# Substitutions in a minibinder directed at a hydrogenase expression/formation protein

The target was a hydrogenase expression/formation protein from Hyphomicrobiales.

Target sequence: MSTALINALAERHGLAVVNEAMVDSFLDAHEHTLLFFPGDAERLVESSDAAVILGELMKVFGDRIAPALVDKASERLLQRRYRFTAFPAMVFLRGRGYLGCITRLLDWQDYLGEIEALLGRDVSEPPPFRMPATQHPQGLPNGSRFDASSGDMP

Starting minibinder sequence: RETRDEFLRRFFGESARLRRALRSGALPREDFDPDAYADEWAAVAEANPGWLDPETVYALWDLL

In silico complex, binder last:
Amino acid sequence: MSTALINALAERHGLAVVNEAMVDSFLDAHEHTLLFFPGDAERLVESSDAAVILGELMKVFGDRIAPALVDKASERLLQRRYRFTAFPAMVFLRGRGYLGCITRLLDWQDYLGEIEALLGRDVSEPPPFRMPATQHPQGLPNGSRFDASSGDMP
Amino acid sequence: RETRDEFLRRFFGESARLRRALRSGALPREDFDPDAYADEWAAVAEANPGWLDPETVYALWDLL
Repeated sequence: MSTALINALAERHGLAVVNEAMVDSFLDAHEHTLLFFPGDAERLVESSDAAVILGELMKVFGDRIAPALVDKASERLLQRRYRFTAFPAMVFLRGRGYLGCITRLLDWQDYLGEIEALLGRDVSEPPPFRMPATQHPQGLPNGSRFDASSGDMP
Repeated sequence: RETRDEFLRRFFGESARLRRALRSGALPREDFDPDAYADEWAAVAEANPGWLDPETVYALWDLL
């Protein structure tokens, strides 16, 4: 049910469906892109809400941002590339350059402001890959809350 | 007079919270008429072409 709604909305709003093998070609074809990662829509109530929001956002930003739905099989691979930690997610790019992502439902007006800010940002690296439970590290560190890797912002 | 942005703010804020509360059991179904509520949202959408598709309103509420 939820997956069918997300696919129907992608078709209605003309989203490309991309996988890991083709994503770079998609990014090369457009100045700005949005990659949508629904996650497990059958478990995540927010995935369908995010898909509907995305459809309405494309009525505002469709002339400036080319949207794509990330194929289910590629979600984890591309999650690792862009280093976001929660689904559903929207990742924003300029060419192949990372602009940022939105990984939670926002109020409608906050989407508008956040996306305008992202479109004005310089390209950057995705954040450091430091998810607390990504995979439990080999052996337990002695209660250290701070990994040796650089974690600059909370 | 409500604008499209004000409508979408209400819909995504209020409708999503209510659907989650009904799904989780925090709002009991006997205290809420989901069909009447979906009809009210869809009527606003029908009156304003280009805002939100009424079929999308019903599709979200059918996921309860």

All structures and effects on binding described here were computed rather than measured, and are at best plausible estimates.

1. Asp5→Leu/Phe12→Trp, both in the binder's first helix, was predicted to weaken binding greatly. In the starting design, Asp5 hydrogen-bonded to the target's Trp108, and Phe12 lay against its Val52, Ile53, Glu56 and Trp108. The variant could not be placed reliably on the target. Leucine's side chain cannot hydrogen-bond and tryptophan needs more room, so either may have contributed. The starting sequence remained the working design.

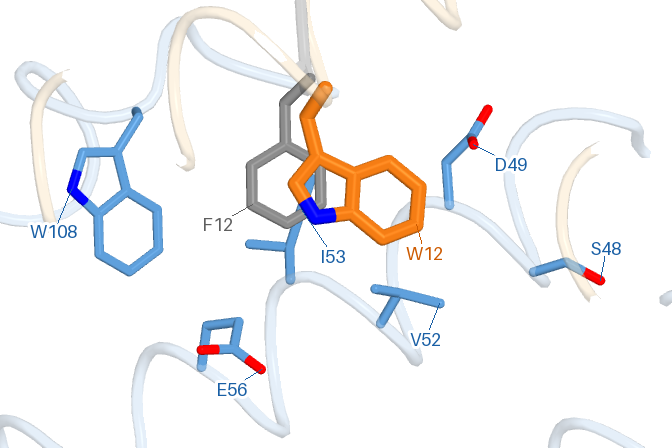
Phe12→Trp, with the variant laid onto the earlier design's pose near target Val52, Ile53, Glu56 and Trp108; in close-ups the old side chain is gray, the new one orange and target residues blue. In every panel, a dashed line is a polar contact in that particular model; only those that persist from model to model count as bonds in the text.

2. Arg19→Lys, in the first helix, left predicted affinity essentially unchanged and was not kept. Lysine preserved arginine's salt bridge with the target's Asp49 and added contact with its Val45. The binder's Ser15 and Leu60 also gained contacts with Asp49. Either positive side chain apparently suited this acidic partner.

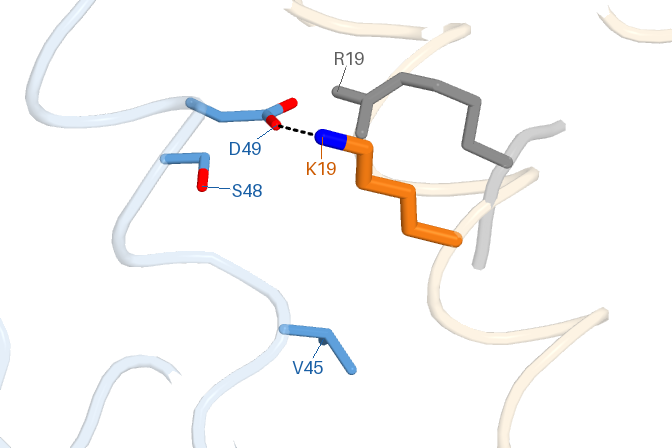
Arg19→Lys beside target Val45, Ser48 and Asp49.

3. Arg9→Ser, also in the first helix, was predicted to strengthen binding and entered the working design. Arginine had rested against the target's Gln109, whereas serine only grazed Trp108. A backbone hydrogen bond from the binder's Trp51 to the target's Lys59 also disappeared. These contacts did not explain the gain.

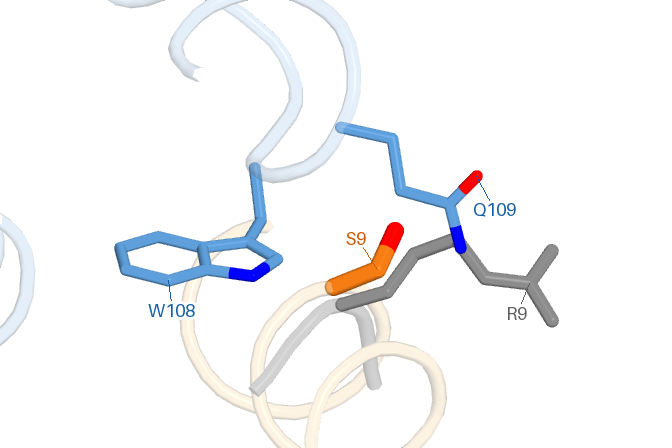
Arg9→Ser beside target Trp108 and Gln109.

4. With Ser15→Ile, affinity was expected to rise, and the substitution was carried forward. Both side chains at this first-helix position only brushed the target's Asp49. Elsewhere, the binder's Arg4 and Trp51 gained hydrogen bonds to the target's Glu56 and Lys59, respectively. The binder's Arg20 lost a salt bridge with target Glu46, and its Leu63 drew away from target Ser2 and Leu5. The benefit may have come from a small shift in how the binder sat.

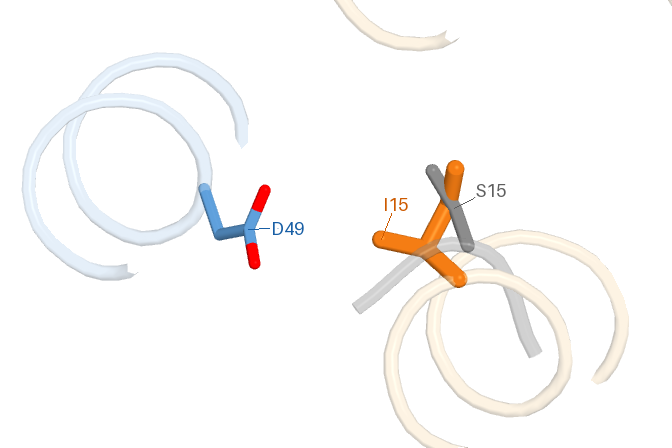
Ser15→Ile beside target Asp49.

5. Leu8→Val/Phe12→Met ranked far worse than the working design and was discarded. Within the first helix, valine kept leucine's contacts with the target's Glu56 and Trp108. Methionine retained target Ile53 and reached Asp49, but gave up Val52 and Trp108, and the binder's Arg4 lost its hydrogen bond to the Glu56 backbone. A flexible chain may have covered this hydrophobic patch less well than a flat ring, although the shorter valine could equally have been responsible.

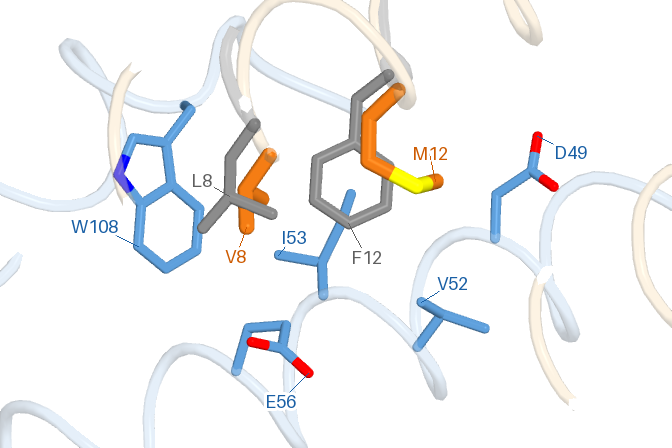
Phe12→Met and Leu8→Val among target Asp49, Val52, Ile53, Glu56 and Trp108.

6. Asp5→Asn made no appreciable difference to predicted binding and was not adopted. From the first helix, asparagine lay against the target's Trp108 and hydrogen-bonded to it, just as aspartate had. The two are similar in shape and both can accept a hydrogen bond, which suggested that the negative charge was dispensable.

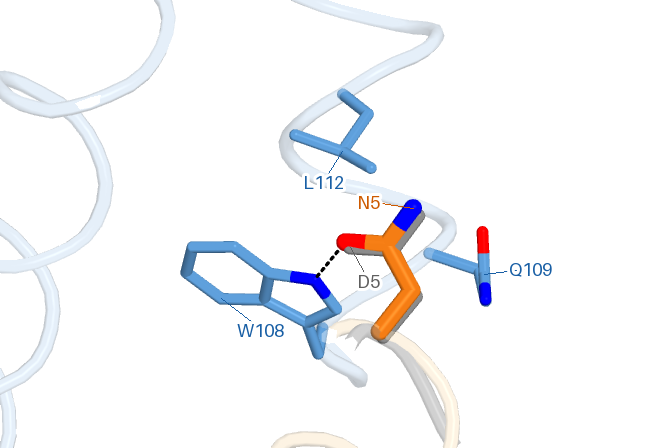
Asp5→Asn near target Trp108, Gln109 and Leu112.

7. Arg4→Ala, near the start of the first helix, ranked level with the working design, which stayed as it was. Arginine had formed a salt bridge with the target's Glu56 and a hydrogen bond to its backbone, while also lying against the positively charged Lys59. Alanine made no lasting contact. Repulsion from Lys59 may have offset the attraction to Glu56, leaving little to lose.

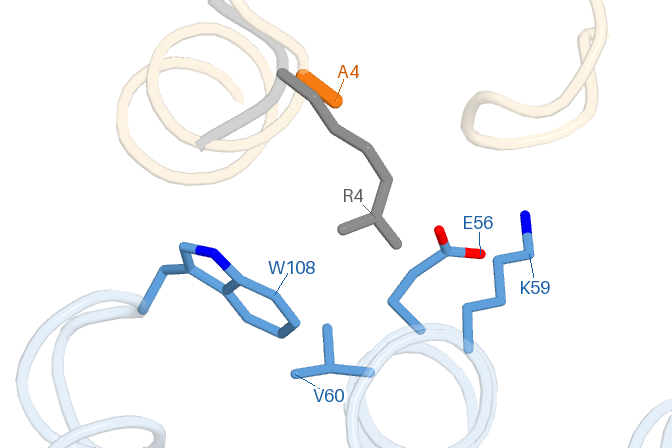
Arg4→Ala near target Glu56, Lys59, Val60 and Trp108.

8. Leu8→Ile/Leu52→Val was expected to reduce affinity sharply and was set aside. Ile8, in the binder's first helix, still met the target's Glu56 and Trp108, and the new valine in the binder's loop still met Glu56. However, the binder's Phe12 lost contact with Trp108. Both replacements branch closer to the backbone than leucine, which may have disturbed the fit, but their effects could not be separated.

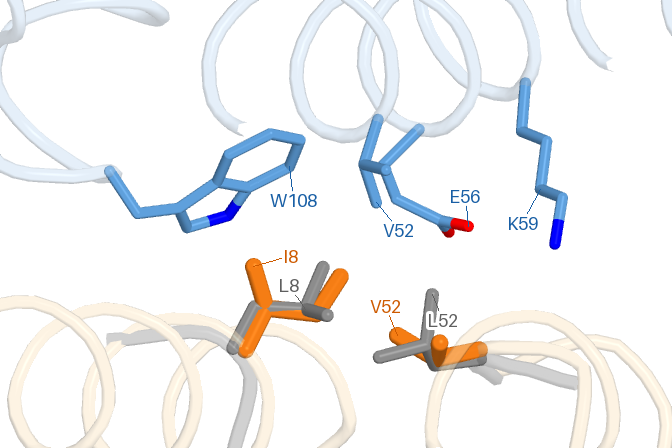
Leu8→Ile and Leu52→Val near target Val52, Glu56, Lys59 and Trp108.

9. A large loss of predicted affinity followed Trp51→Asn/Leu63→Phe, and neither substitution was retained. In the binder's loop, Trp51 had made a backbone hydrogen bond to the target's Lys59, while asparagine only skimmed Glu56 and Lys59. In the third helix, phenylalanine made firmer contact than leucine with the target's Met1, Ser2 and Leu5. The lost bond was an incomplete explanation, since variant 3 had improved without it. Removing tryptophan's bulk or adding phenylalanine's may have mattered more.

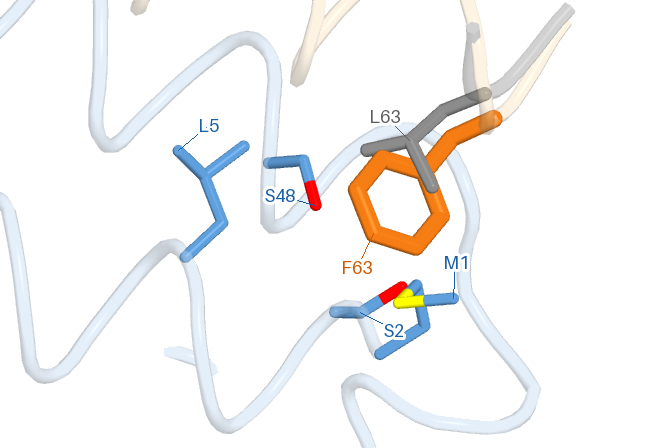
Leu63→Phe beside target Met1, Ser2, Leu5 and Ser48.

10. Leu8→Met/Phe12→Trp was predicted to weaken binding severely and was dropped. Methionine kept the contacts with the target's Glu56 and Trp108, while tryptophan held Val52 and Ile53 but exchanged Trp108 for Asp49. Farther away, the binder's Trp51, Ala59 and Leu60 lost their links to target Lys59, Leu5 and Ser48, respectively. Such scattered losses suggested that the altered first helix had displaced the binder, without showing which substitution was responsible.

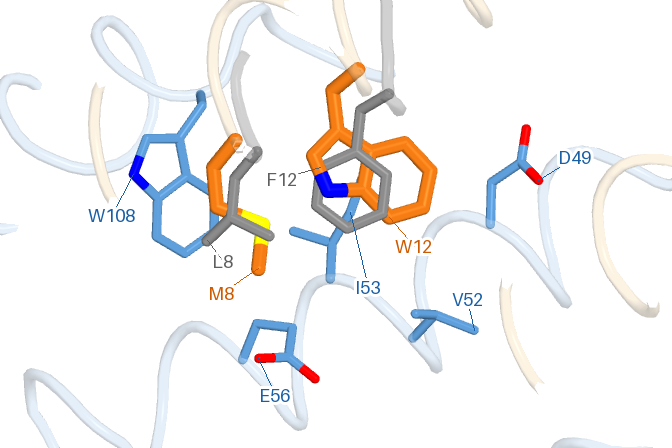
Phe12→Trp and Leu8→Met among target Asp49, Val52, Ile53, Glu56 and Trp108.

11. Ser9→His had little effect on expected affinity, so serine stayed. The larger ring extended from the first helix to the target's Asp107, Trp108 and Gln109, the last two of which serine had only grazed. Meanwhile, the binder's Asp5 sat less closely against Trp108, and its Leu60 lost contact with target Asp49. The gains and losses may have cancelled.

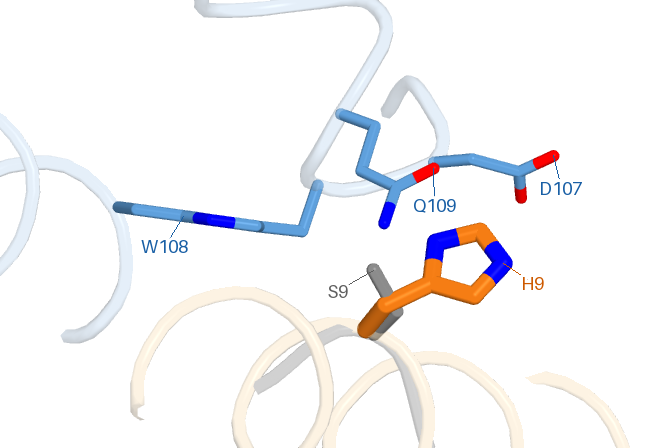
Ser9→His beside target Asp107, Trp108 and Gln109.

12. Ala59→Leu, in the third helix, ranked worse and was not kept. Leucine touched the target's Leu5, as alanine had, and gained no new partner. The binder's Leu8, Trp51 and Leu60 lost their interactions with target Glu56, Lys59 and Ser48, respectively. The larger side chain probably acted as a wedge where a methyl group had allowed close approach.

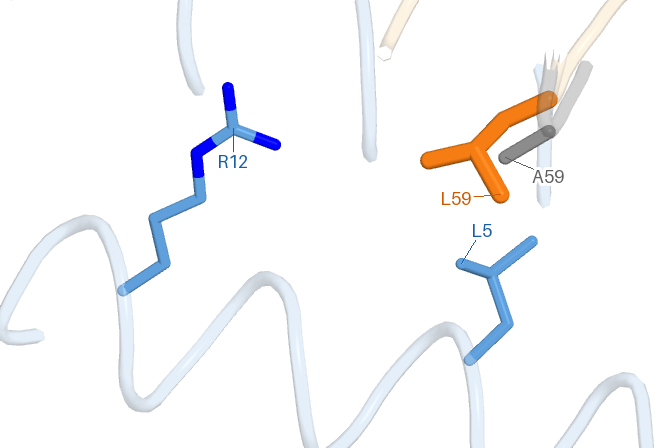
Ala59→Leu near target Leu5 and Arg12.

13. For Arg23→Glu/Glu55→Asp, the prediction was weaker binding, and the working design was left unchanged. Arg23, in the first helix, had formed a salt bridge with the target's Glu46, and glutamate instead set two negative charges side by side. In the third helix, aspartate gave up a marginal contact with the target's Arg12. The charge reversal was the likelier cause, although it was not tested alone.

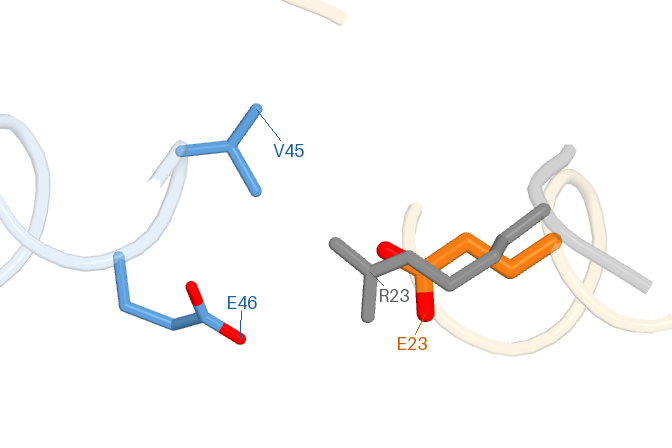
Arg23→Glu beside target Val45 and Glu46.

14. Leu8→Arg/Leu60→Tyr ranked far below the working design and was abandoned. Leu8, in the first helix, had lain against the target's Glu56 and Trp108, and Leu60, in the third, against its Ser48, Asp49 and Val52. No dependable bound arrangement emerged for the variant. Both replacements are larger and more polar than leucine, and either could have disrupted a closely fitted surface.

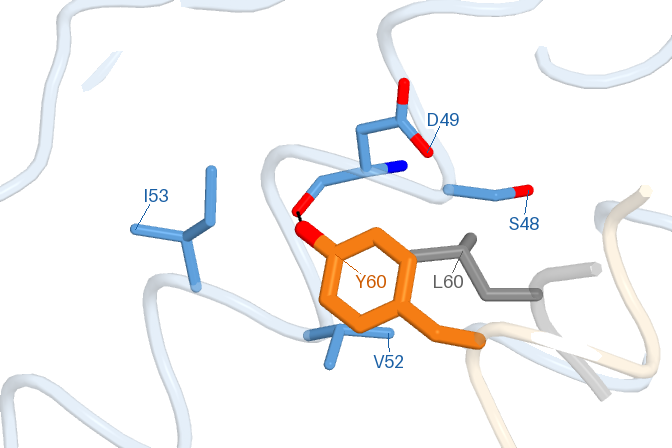
Leu60→Tyr near target Ser48, Asp49, Val52 and Ile53.

15. Leu60→Arg was expected to reduce affinity greatly and was not taken forward. Arginine formed a salt bridge with the target's Asp49 and still touched Val52, but lost leucine's close fit against Ser48 and Asp49. This single substitution suggested that the site favored a compact hydrophobic side chain, perhaps because the salt bridge could not repay the cost of burying a charge.

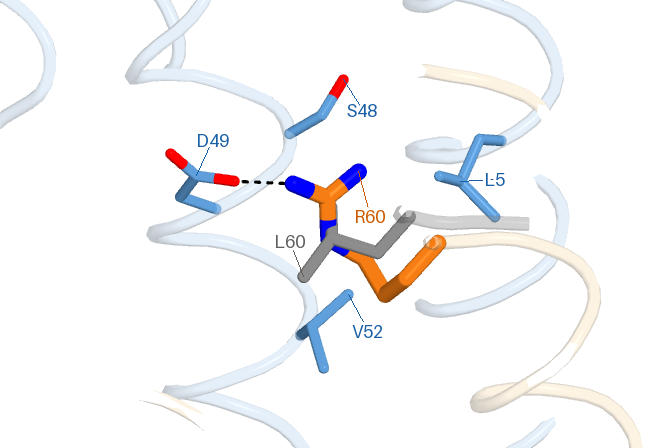
Leu60→Arg among target Leu5, Ser48, Asp49 and Val52.

16. Ser9→Arg, which restored the starting residue, ranked about the same as the working design, and serine was retained. Arginine again rested against the target's Gln109, while the binder's Leu60 lost contact with target Asp49. The advantage of serine in variant 3 thus did not reappear with Ile15 present in the binder, so it may have depended on the surrounding sequence.

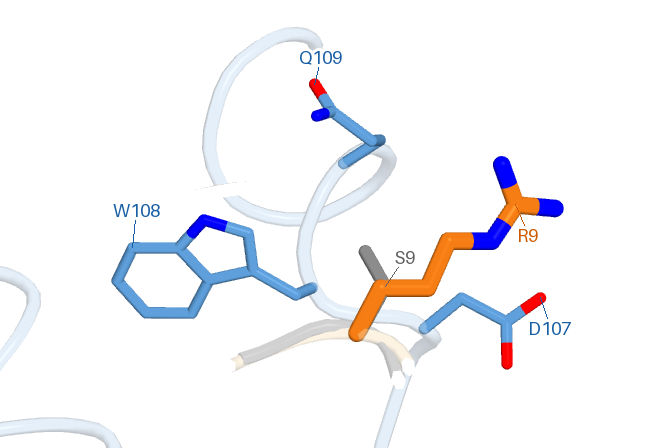
Ser9→Arg beside target Asp107, Trp108 and Gln109.

17. Predicted binding was largely unaffected by Glu55→Leu, which was not adopted. Glutamate had reached only faintly from the third helix toward the target's Arg12, and leucine made no persistent contact. This tolerance supported the inference that the loss in variant 13 arose at binder position 23.

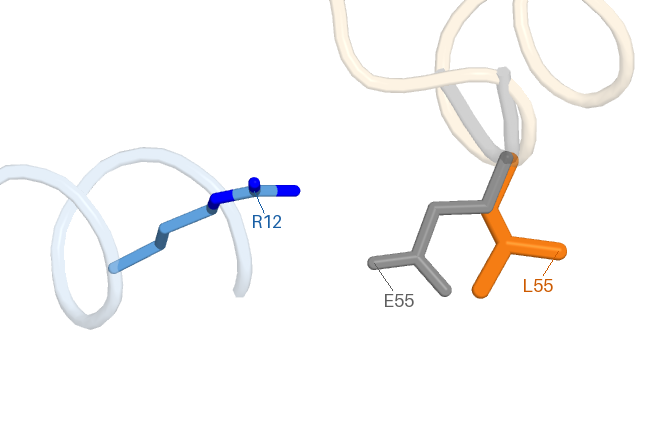
Glu55→Leu near target Arg12.

18. Ala16→Arg/Tyr58→Arg was expected to enhance affinity and became the working design. Ala16, in the first helix, had made no stable contact. Arginine there lay along the target's Leu105 and Asp107, hydrogen-bonded to the Leu106 backbone and formed a salt bridge with Asp107. Binder position 58, in the third helix, stayed clear of the target before and after, while the binder's Leu52 gained contact with target Val52. Arg16 plausibly contributed by reaching this target loop, but neither substitution was examined alone.

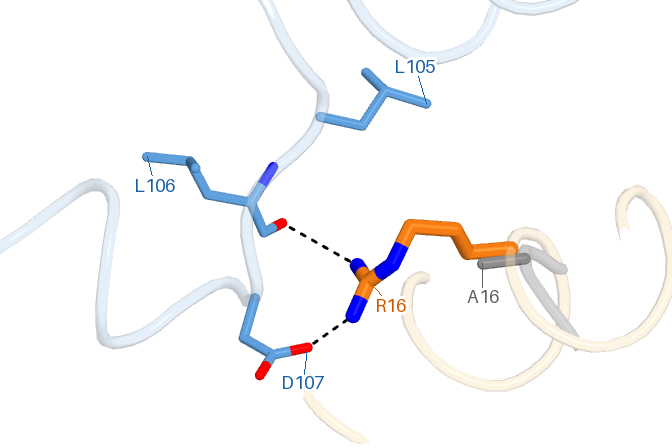
Ala16→Arg beside target Leu105, Leu106 and Asp107.

The best design overall carried Arg9→Ser/Ser15→Ile/Ala16→Arg/Tyr58→Arg. It ranked far better than the starting design, and its interface was predicted with confidence.

Final sequence: RETRDEFLSRFFGEIRRLRRALRSGALPREDFDPDAYADEWAAVAEANPGWLDPETVRALWDLL

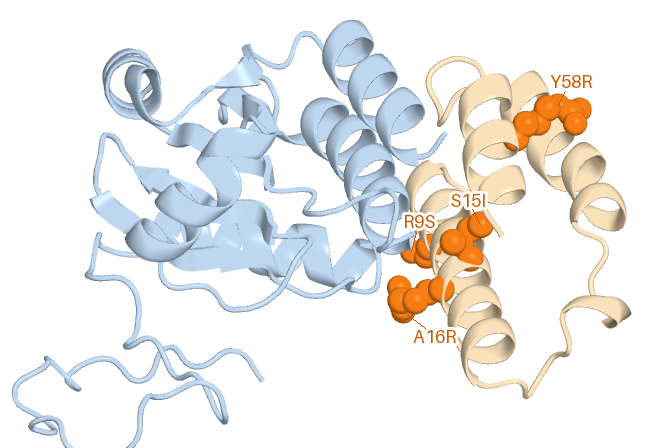
The whole final complex, with the target in pale blue, the binder in pale orange and the side chains that differ from the start as orange spheres.

For this target, the predictions favored a closely fitted hydrophobic center. The binder's Leu8, Phe12, Leu52 and Leu60 covered the target surface formed by Ser48, Asp49, Val52, Ile53, Glu56 and Trp108. Every variant that altered one of them ranked far worse, although only Leu60 was changed alone. A small side chain was preferred at binder position 59, facing target Leu5.

Around this center, the predictions favored positive side chains at binder positions 16, 19 and 23, opposite target Asp107, Asp49 and Glu46, with the evidence for 16 and 23 coming from paired substitutions. Aspartate or asparagine at binder position 5 supplied a hydrogen bond to target Trp108. The binder's Asp53 and Thr56 engaged target Arg12 but were never varied. Isoleucine was preferred to serine at binder position 15, while positions 4, 9 and 55 were comparatively permissive. The predictions argued against reshaping the central side chains, adding bulk at 59, introducing arginine at 60, replacing Trp51 and Leu63 together, and probably placing a negative charge beside the target's Glu46.